Designing a minibinder against the recombinase XerD

The target is the bacterial tyrosine recombinase XerD.

Target sequence: MTDYLFGNFTFQNLGLLITLYTGMRIGEVSALKWYDVDLVEGVFHVDATIQRIYFFDEEEGKKRTKVIMDSAKTINSTRDIPISKKLLPILKSVKKVVNDDFFVLSNGPKPIEPRTYRNYYKKVLDKLNIRRIKFHGLRHTFATYLIEGGADVKTTSVLLGHSKTSITMDIYVHPNMQQKRSAIDKFLK

Starting binder sequence: DEEEEEEEEEDIIEISAYLSMYKVAKKGGDIEGEEYAKKVLEKMKEEMPERFEKGLEYYKKYFQ

This is the structural model for those sequences.
């Protein structure tokens, strides 16, 4: 899959590459903007997510939905993820010609919803005749590559940005950026 | 309904990822990593027992 994505540039294919090298959740990738791609520090700033929420409309007495963009700080998933040496050249080239306020996946002012992006992912798998795995399975693949390559569990957990924060916040371990960068560059191809 | 299924799927896959981390740390003799993954898995089982069982099934199907 990676050879295809590197050889066939689209902003949506770039988003799949970013997912593979960062383990980001689909809502986090959908919320990623170009100013979150920090080429000076060499990191992705993961600080927002996009999700559809359901609520009861008391005035109409019925269930409704809406799409929201929310700060990752409210879900305690805010993190900086080092940009892989594999991704850095393509990101440097692309960022010269993009608007920092635009979403990475759409390269525009409006995001691609997680549902729509998941359907794009499925089409890529079908085109390549790859066995279907769920989009969130890419996070497991990322974690497995790091761990099987020799990364420690705590560094891998921090890079994943565990959403059940009460579990991880009870454990005070903060690997430095060099440890995170080493894990990505040493253990991901 | 799709959003609820996605949240459940995310939890299932995260449980599976920690199962992989636990197994690799145990096999490689990483005692600190093994204990950390075990604590996380025990919390997940306590907080979401149904999703934990599905995560165990997902792990066995795809990664065992």
């Amino acid at each position: 899959m990676t050879d295809y994505l590197f050889g066939n540039f689209t902003f949506q294919n770039l988003g799949l590459l970013i997912t593979l090298y960062t383990g980001m959740r689909i809502g986090e990738v959908s919320a990623l903007k170009w100013y979150d791609v920090d080429l000076v520090e060499g990191v992705f700033h993961v600080d927002a997510t996009i999700q559809r929420i359901y609520f009861f409309d008391e005035e109409e007495g019925k269930k409704r939905t809406k799409v929201i963009m929310d700060s990752a700080k409210t879900i305690n998933s805010t993190r900086d993820i080092p940009i892989s040496k594999k991704l850095l050249p393509i990101l440097k080239s692309v960022k010269k010609v993009v608007n920092d306020d635009f979403f990475v996946l759409s390269n525009g002012p409006k995001p691609i919803e997680p549902r729509t992006y998941r359907n794009y992912y499925k089409k890529v798998l079908d085109k390549l005749n790859i066995r279907r795995i769920k989009f969130h399975g890419l996070r497991h693949t990322f974690a497995t590559y790091l761990i099987e390559g020799g990364a420690d569990v705590k560094t891998t957990s921090v890079l994943l940005g565990h959403s059940k924060t009460s579990i991880t916040m009870d454990i005070y371990v903060h690997p430095n950026m060099q440890q995170k960068r080493s894990a990505i560059d040493k253990f991901l191809k | 309904d799709e959003e609820e299924e996605e949240e459940e799927e995310e939890d299932i896959i995260e449980i599976s990822a920690y199962l992989s981390m636990y197994k690799v740390a145990k096999k490689g003799g990483d005692i600190e990593g093994e204990e950390y993954a075990k604590k996380v898995l025990e919390k997940m089982k306590e907080e979401m027992p149904e999703r934990f069982e599905k995560g165990l099934e997902y792990y066995k199907k795809y990664f065992q």

Nothing here was measured at the bench, and every structure and outcome is a computed prediction.

The first step makes the substitutions E3S, A17I and K43E in the binder, and the result ranks better than the start, which has no reliably predicted binding mode. Binder Ile17, on helix 1, now lies against target Arg139, His140 and Ala143. Binder Ser3 meets target Tyr54, while Glu43 on binder helix 2 only grazes the surface. The larger nonpolar side chain at 17 plausibly supplies an anchor, although this step does not isolate it. All three substitutions are kept.

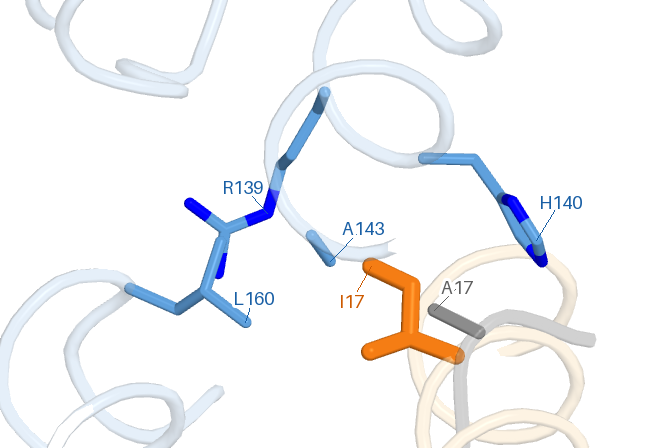
A17I beside target Arg139, His140 and Ala143, with the old side chain in gray, the new one in orange and target residues in blue. The close-ups each come from a single predicted structure, whose polar contacts are dashed; only those that persist from model to model count as bonds in the text.

Next come E14D and Y36F, which leave the ranking about level and are not adopted. Binder Glu14 forms a salt bridge with target Arg139, and the shorter Asp14 pairs with both Arg139 and Arg25. On binder helix 2, Phe36 gives up the tyrosine's hydrogen bond to target Ser157 but still rests against that residue and Val153. The gains and losses may cancel.

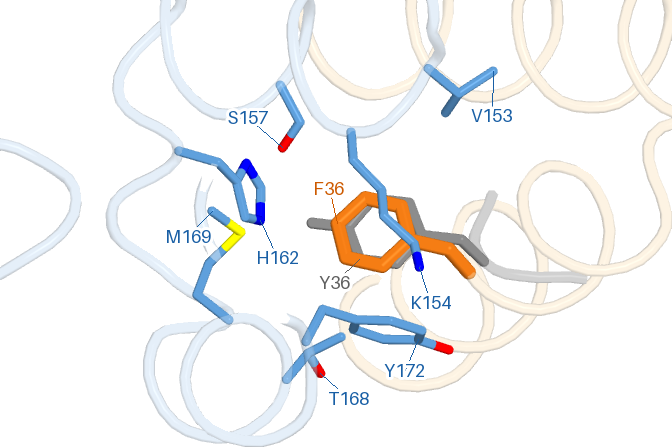
Y36F among target Val153, Lys154, Ser157, Met169 and Tyr172.

With E9Y, G33D and V40S, the design ranks far worse and is discarded. It can no longer be placed on the target with confidence. The substitutions remove the acid that pairs binder Glu9 with target Lys134 and the nonpolar group that binder Val40 sets against target Ile167. They also put a charge at binder position 33, near target Val153. Any of these could be responsible.

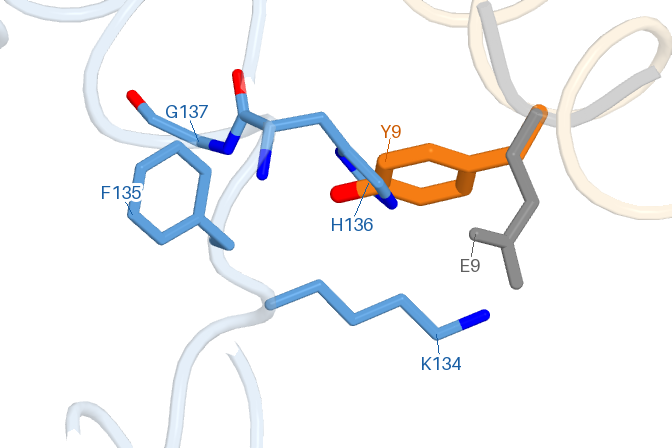
E9Y laid onto the earlier design's pose, near target Lys134 and His136.

The combination D1E, S16K and Y18K makes no appreciable difference to the ranking and is set aside. The hydrogen bonds from binder Ser16 to target His140 and from binder Tyr18 to target Ser157 disappear, and the lysines do little in their place. A new salt bridge between binder Glu10 and target Arg118 may compensate.

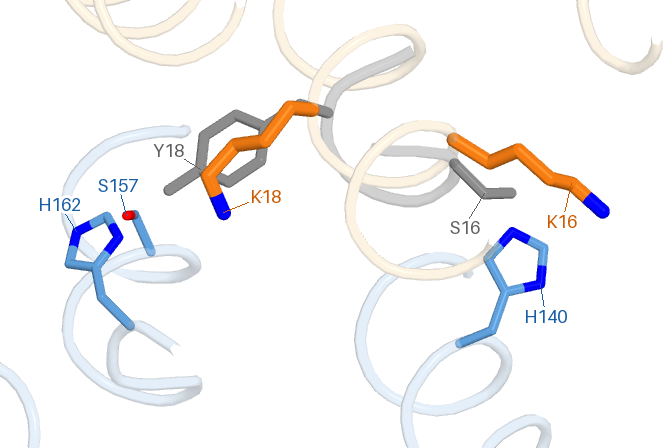
Y18K and S16K with target His140, Ser157 and His162.

A variant carrying I13T, M48L and Y58S ranks about the same as the best design so far, which stays in place. Binder Thr13 touches target His136 as the isoleucine does, and binder position 48 has no lasting contact with either side chain. Tyr58, on binder helix 3, only brushes the target at this stage, so it probably has little to lose.

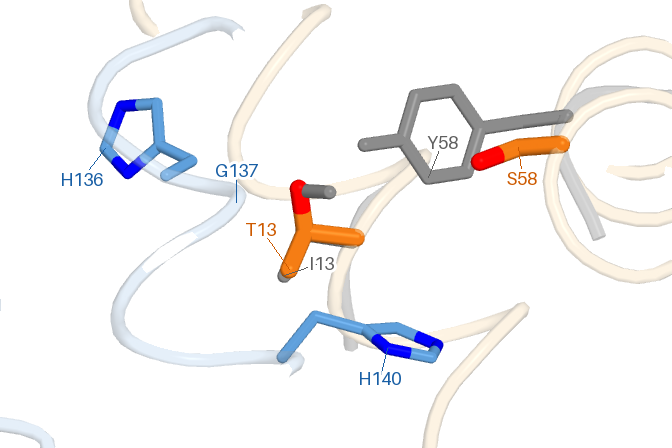
I13T and Y58S near target His136, Gly137 and His140.

The substitutions S3E, E43K and L56E leave predicted binding essentially unchanged and are not kept. Binder Glu3 still meets target Tyr54, binder Lys43 leans on target Thr165, and binder position 56 stays out of the interface. Two of the first step's substitutions are reversed here at no evident cost, which points to A17I as the likely source of that gain.

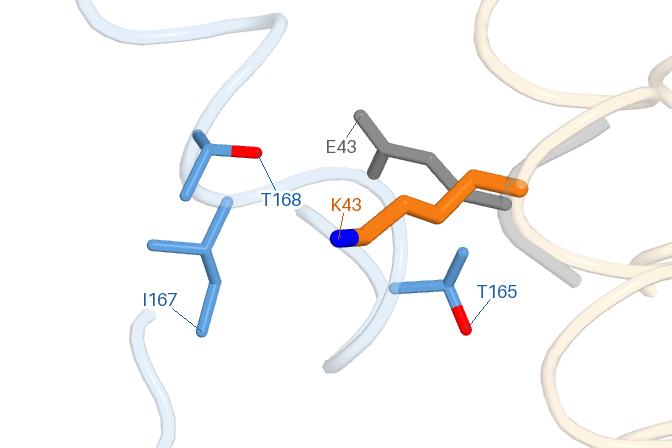
E43K beside target Thr165, Ile167 and Thr168.

Together, E7N, E9K and E14Q are predicted to diminish binding, and they are dropped. Binder Glu7, Glu9 and Glu14 form salt bridges with target Lys164, Lys134 and Arg139, respectively, and none of the replacements preserves its bridge. Binder Glu10 takes over at target Arg139, apparently without making up the loss. This basic face of the target seems to prefer acidic partners.

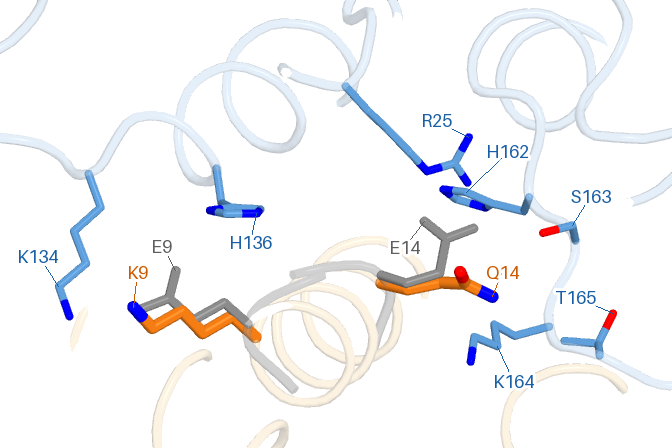
E14Q and E9K with target Arg25, Lys134, His136 and His162.

Pairing E14D with I17F gives a design that ranks far worse and is rejected. The prediction no longer settles on a binding mode. Since Asp14 was tolerated earlier, suspicion falls on binder Phe17, whose rigid ring may not fit where isoleucine sits against target Arg139, His140 and Ala143.

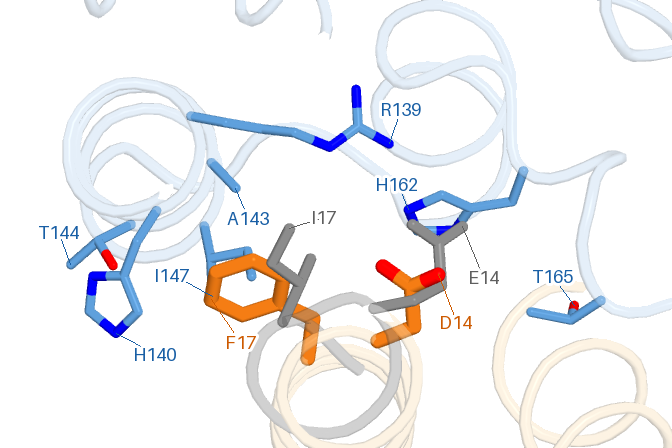
I17F and E14D near target Arg139, His140, Ala143 and His162.

The step made of E2D, Y36K and M48Q ranks worse and goes no further. Its placement is uncertain, so only the old contacts offer clues. Binder Tyr36 covers target Val153 and Lys154, where a lysine would lose the ring's packing and face a like charge. Shortening binder Glu2 could also strain its salt bridge with target Arg115.

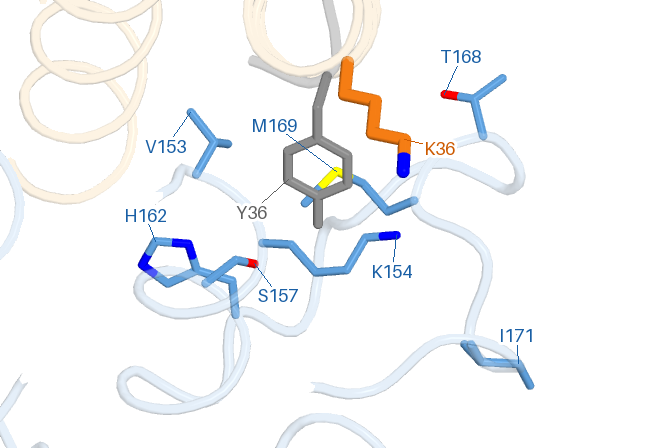
Y36K among target Val153, Lys154 and Ser157.

Introducing E14N, I17V and M21L is predicted to diminish binding, and the variant, which lacks a dependable docking position, is abandoned. Binder Asn14 has no charge to offer target Arg139, and binder Val17 trims the presumed anchor. Binder Met21 lies across target Ile147, Val153 and Thr156, a surface that branched leucine may follow less easily. Their separate costs are unknown.

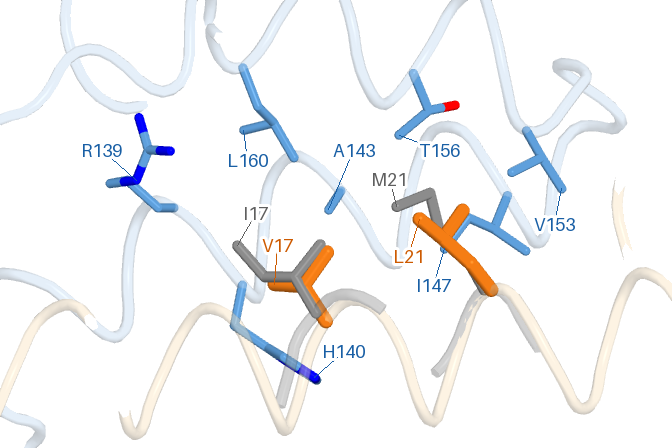
I17V and M21L with target His140, Ala143, Ile147, Val153 and Thr156.

With I13G, Y36F and F63Y, the design ranks far better and becomes the best design so far. Binder Gly13 nearly loses contact with target His136, binder Phe36 keeps the ring's packing without the hydrogen bond to target Ser157, and binder Tyr63 rests on target His140 as the phenylalanine does. Elsewhere, binder Tyr62 reaches target Arg131. Removing bulk at 13 may let the binder settle differently, but these modest contact changes do not explain so large a gain.

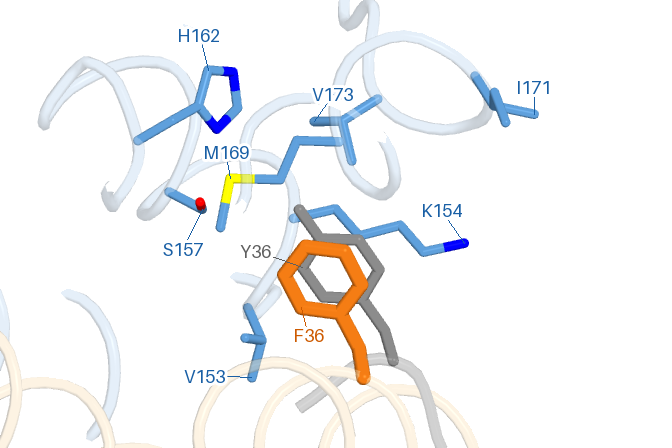
Y36F beside target Val153, Lys154, Ser157 and Met169.

The pair E7R and E9D is predicted to boost binding, and both are carried forward. Binder Glu9 in the preceding design pairs with target Arg118, whereas Asp9 pairs with target Lys134. Binder position 7 goes from no persistent contact to a light touch on target Arg52. The shorter acid may suit the lysine better, though either substitution could account for the gain.

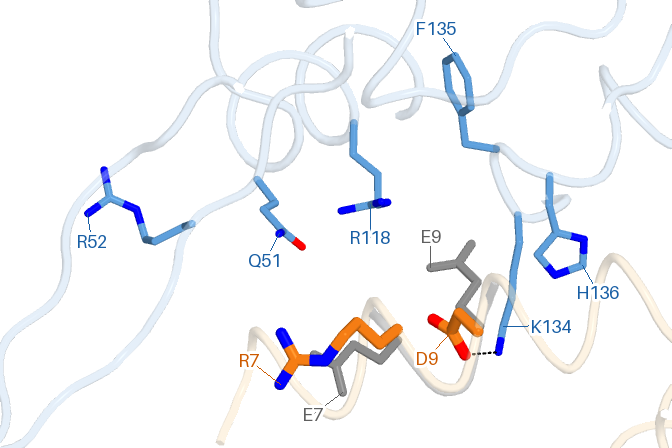
E9D and E7R with target Gln51, Arg52, Arg118 and Lys134.

After Y18I and E47D, the design ranks far worse, so neither is retained. Binder Tyr18 hydrogen-bonds to target Ser157 and His162, while Ile18 can only lie against the histidine. Binder Glu47 has just a faint contact to lose. The missing hydrogen bonds are the likelier cause, although lysine at 18 was tolerated earlier, so their value may depend on the surrounding design.

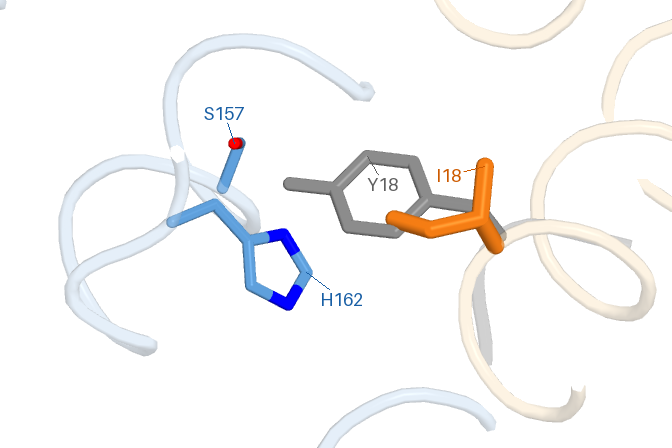
Y18I next to target Ser157 and His162.

Combining Y18D with V24F is predicted to diminish binding sharply, and the pair is discarded. Binder Asp18 holds the hydrogen bond to target His162 but loses the one to Ser157. Binder Phe24 meets target Ile147 and Glu148, as the valine does, while binder Phe36 and Val40 each lose some contact. Either the short reach of the acid or crowding by the new ring could be at fault.

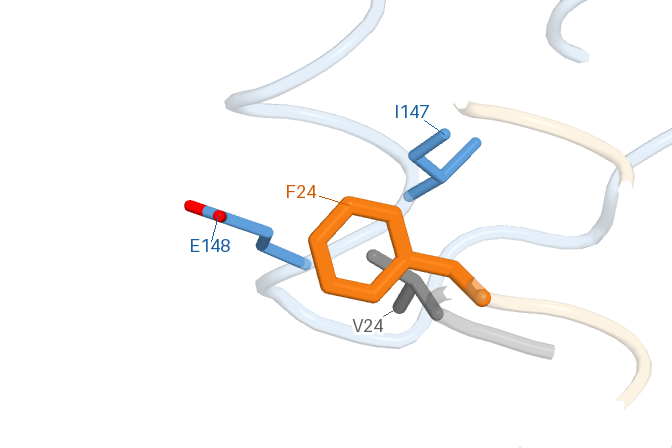
V24F against target Ile147 and Glu148.

The substitutions E10D, E14D and G28H yield a variant that ranks better and takes over as the best design so far. Binder Asp10 sits more closely against target Arg25, and binder Asp14 preserves the salt bridges to target Arg25 and Arg139. Binder His28 reaches target Glu148, where glycine makes no lasting contact. The added packing at 10 and 28 may explain the gain, but neither is tested alone.

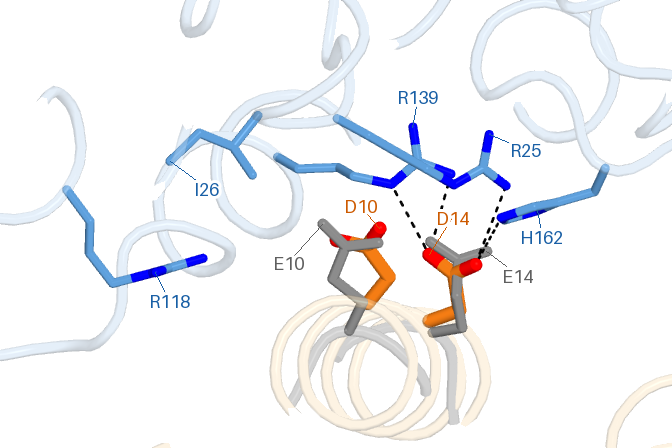
E14D and E10D near target Arg25, Ile26 and Arg139.

A design with S3N and M21H ranks worse and is not pursued. Binder Asn3 still hydrogen-bonds to the backbone of target Arg52, but the backbone-to-backbone bond seen with Ser3 is gone. Binder His21 touches target Ile147, Val153 and Thr156 just as methionine does, yet a polar ring is probably a poorer match for that largely nonpolar patch.

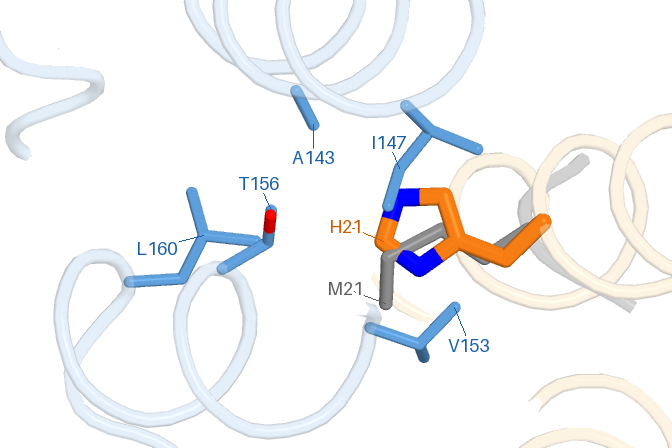
M21H among target Ile147, Val153 and Thr156.

For D10E, V24T and Y63H, predicted binding is greatly diminished, and all three are dropped. Binder Glu10 keeps the contact with target Arg25 and was present in earlier leading designs, making it the least likely culprit. Binder Thr24 loses target Glu148, and binder His63 only skims target His140. Binder Tyr18 also parts from target His162, suggesting that the disturbance spreads across the interface.

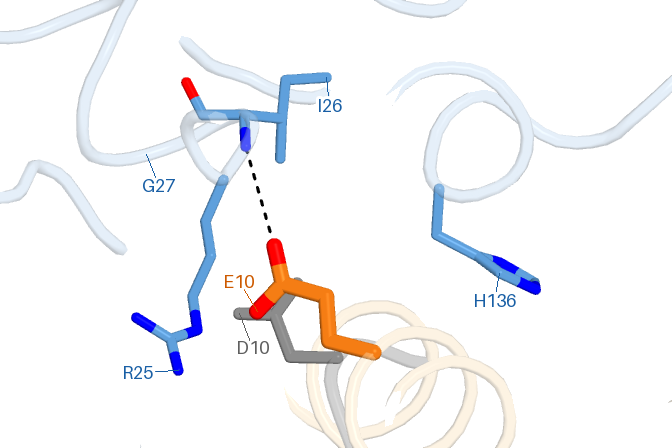
D10E beside target Arg25, Ile26 and His136.

Making E6K, I17L and E43D produces a design that ranks far worse and is rejected. Binder Leu17 touches more of the target than Ile17, adding His136, Ala143 and Leu160, but binder Met21 loses target Val153, so the different branching may displace the helix. Binder Asp43 loses the hydrogen bond to target Thr168, and binder Lys6 reverses a charge near target Arg115 and Arg118. The blame cannot be divided among them.

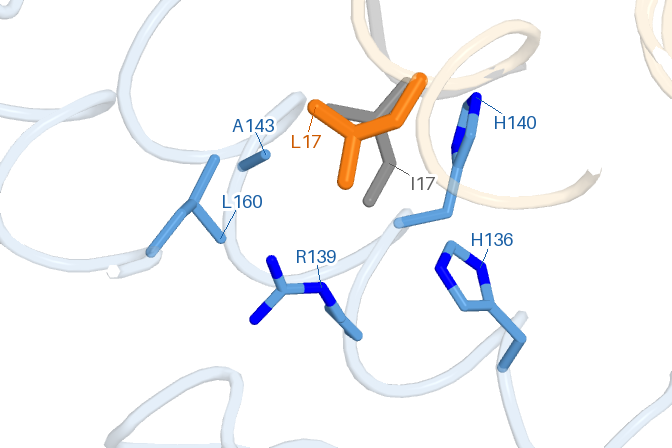
I17L with target His136, Arg139, His140, Ala143 and Leu160.

The best design overall ranks far better than the start and has a confidently predicted interface. It carries E3S, E7R, E9D, E10D, I13G, E14D, A17I, G28H, Y36F, K43E and F63Y.

Final binder sequence: DESEEEREDDDIGDISIYLSMYKVAKKHGDIEGEEFAKKVLEEMKEEMPERFEKGLEYYKKYYQ

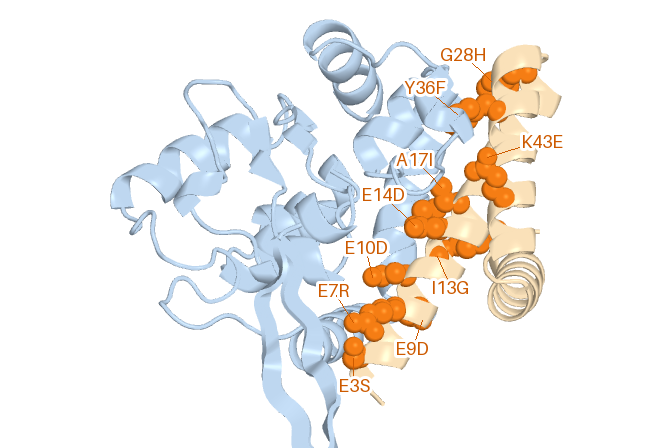
The whole final complex, with the target in pale blue, the binder in pale orange and side chains that differ from the start as orange spheres.

The predictions favor a binder whose first helix offers acids to the target's basic residues and well-fitted nonpolar groups to its helical surface. Binder Glu2 pairs with target Arg52 and Arg115, binder Asp9 with target Lys134, and binder Asp14 with target Arg25 and Arg139. Further along, they favor isoleucine at 17 against target Arg139 and His140, tyrosine at 18 to hydrogen-bond with target Ser157 and His162, and methionine at 21 and valine at 24 around target Ile147.

The other helices extend this surface. Binder Phe36 covers target Val153 and its neighbors, binder Glu43 hydrogen-bonds to target Ser166 and Thr168, and binder Tyr58, Tyr62 and Tyr63 rest on the target between Arg131 and His140. Binder Gly13, Phe36 and Tyr63 bring the largest predicted gain as a set.

The predictions argue against removing the negative charge at binder positions 9 and 14, changing the size or branching of Ile17, replacing Met21 or Val24, shortening Tyr18, or putting a positive charge at 36. Each of these warnings is inferred from substitutions made in combination.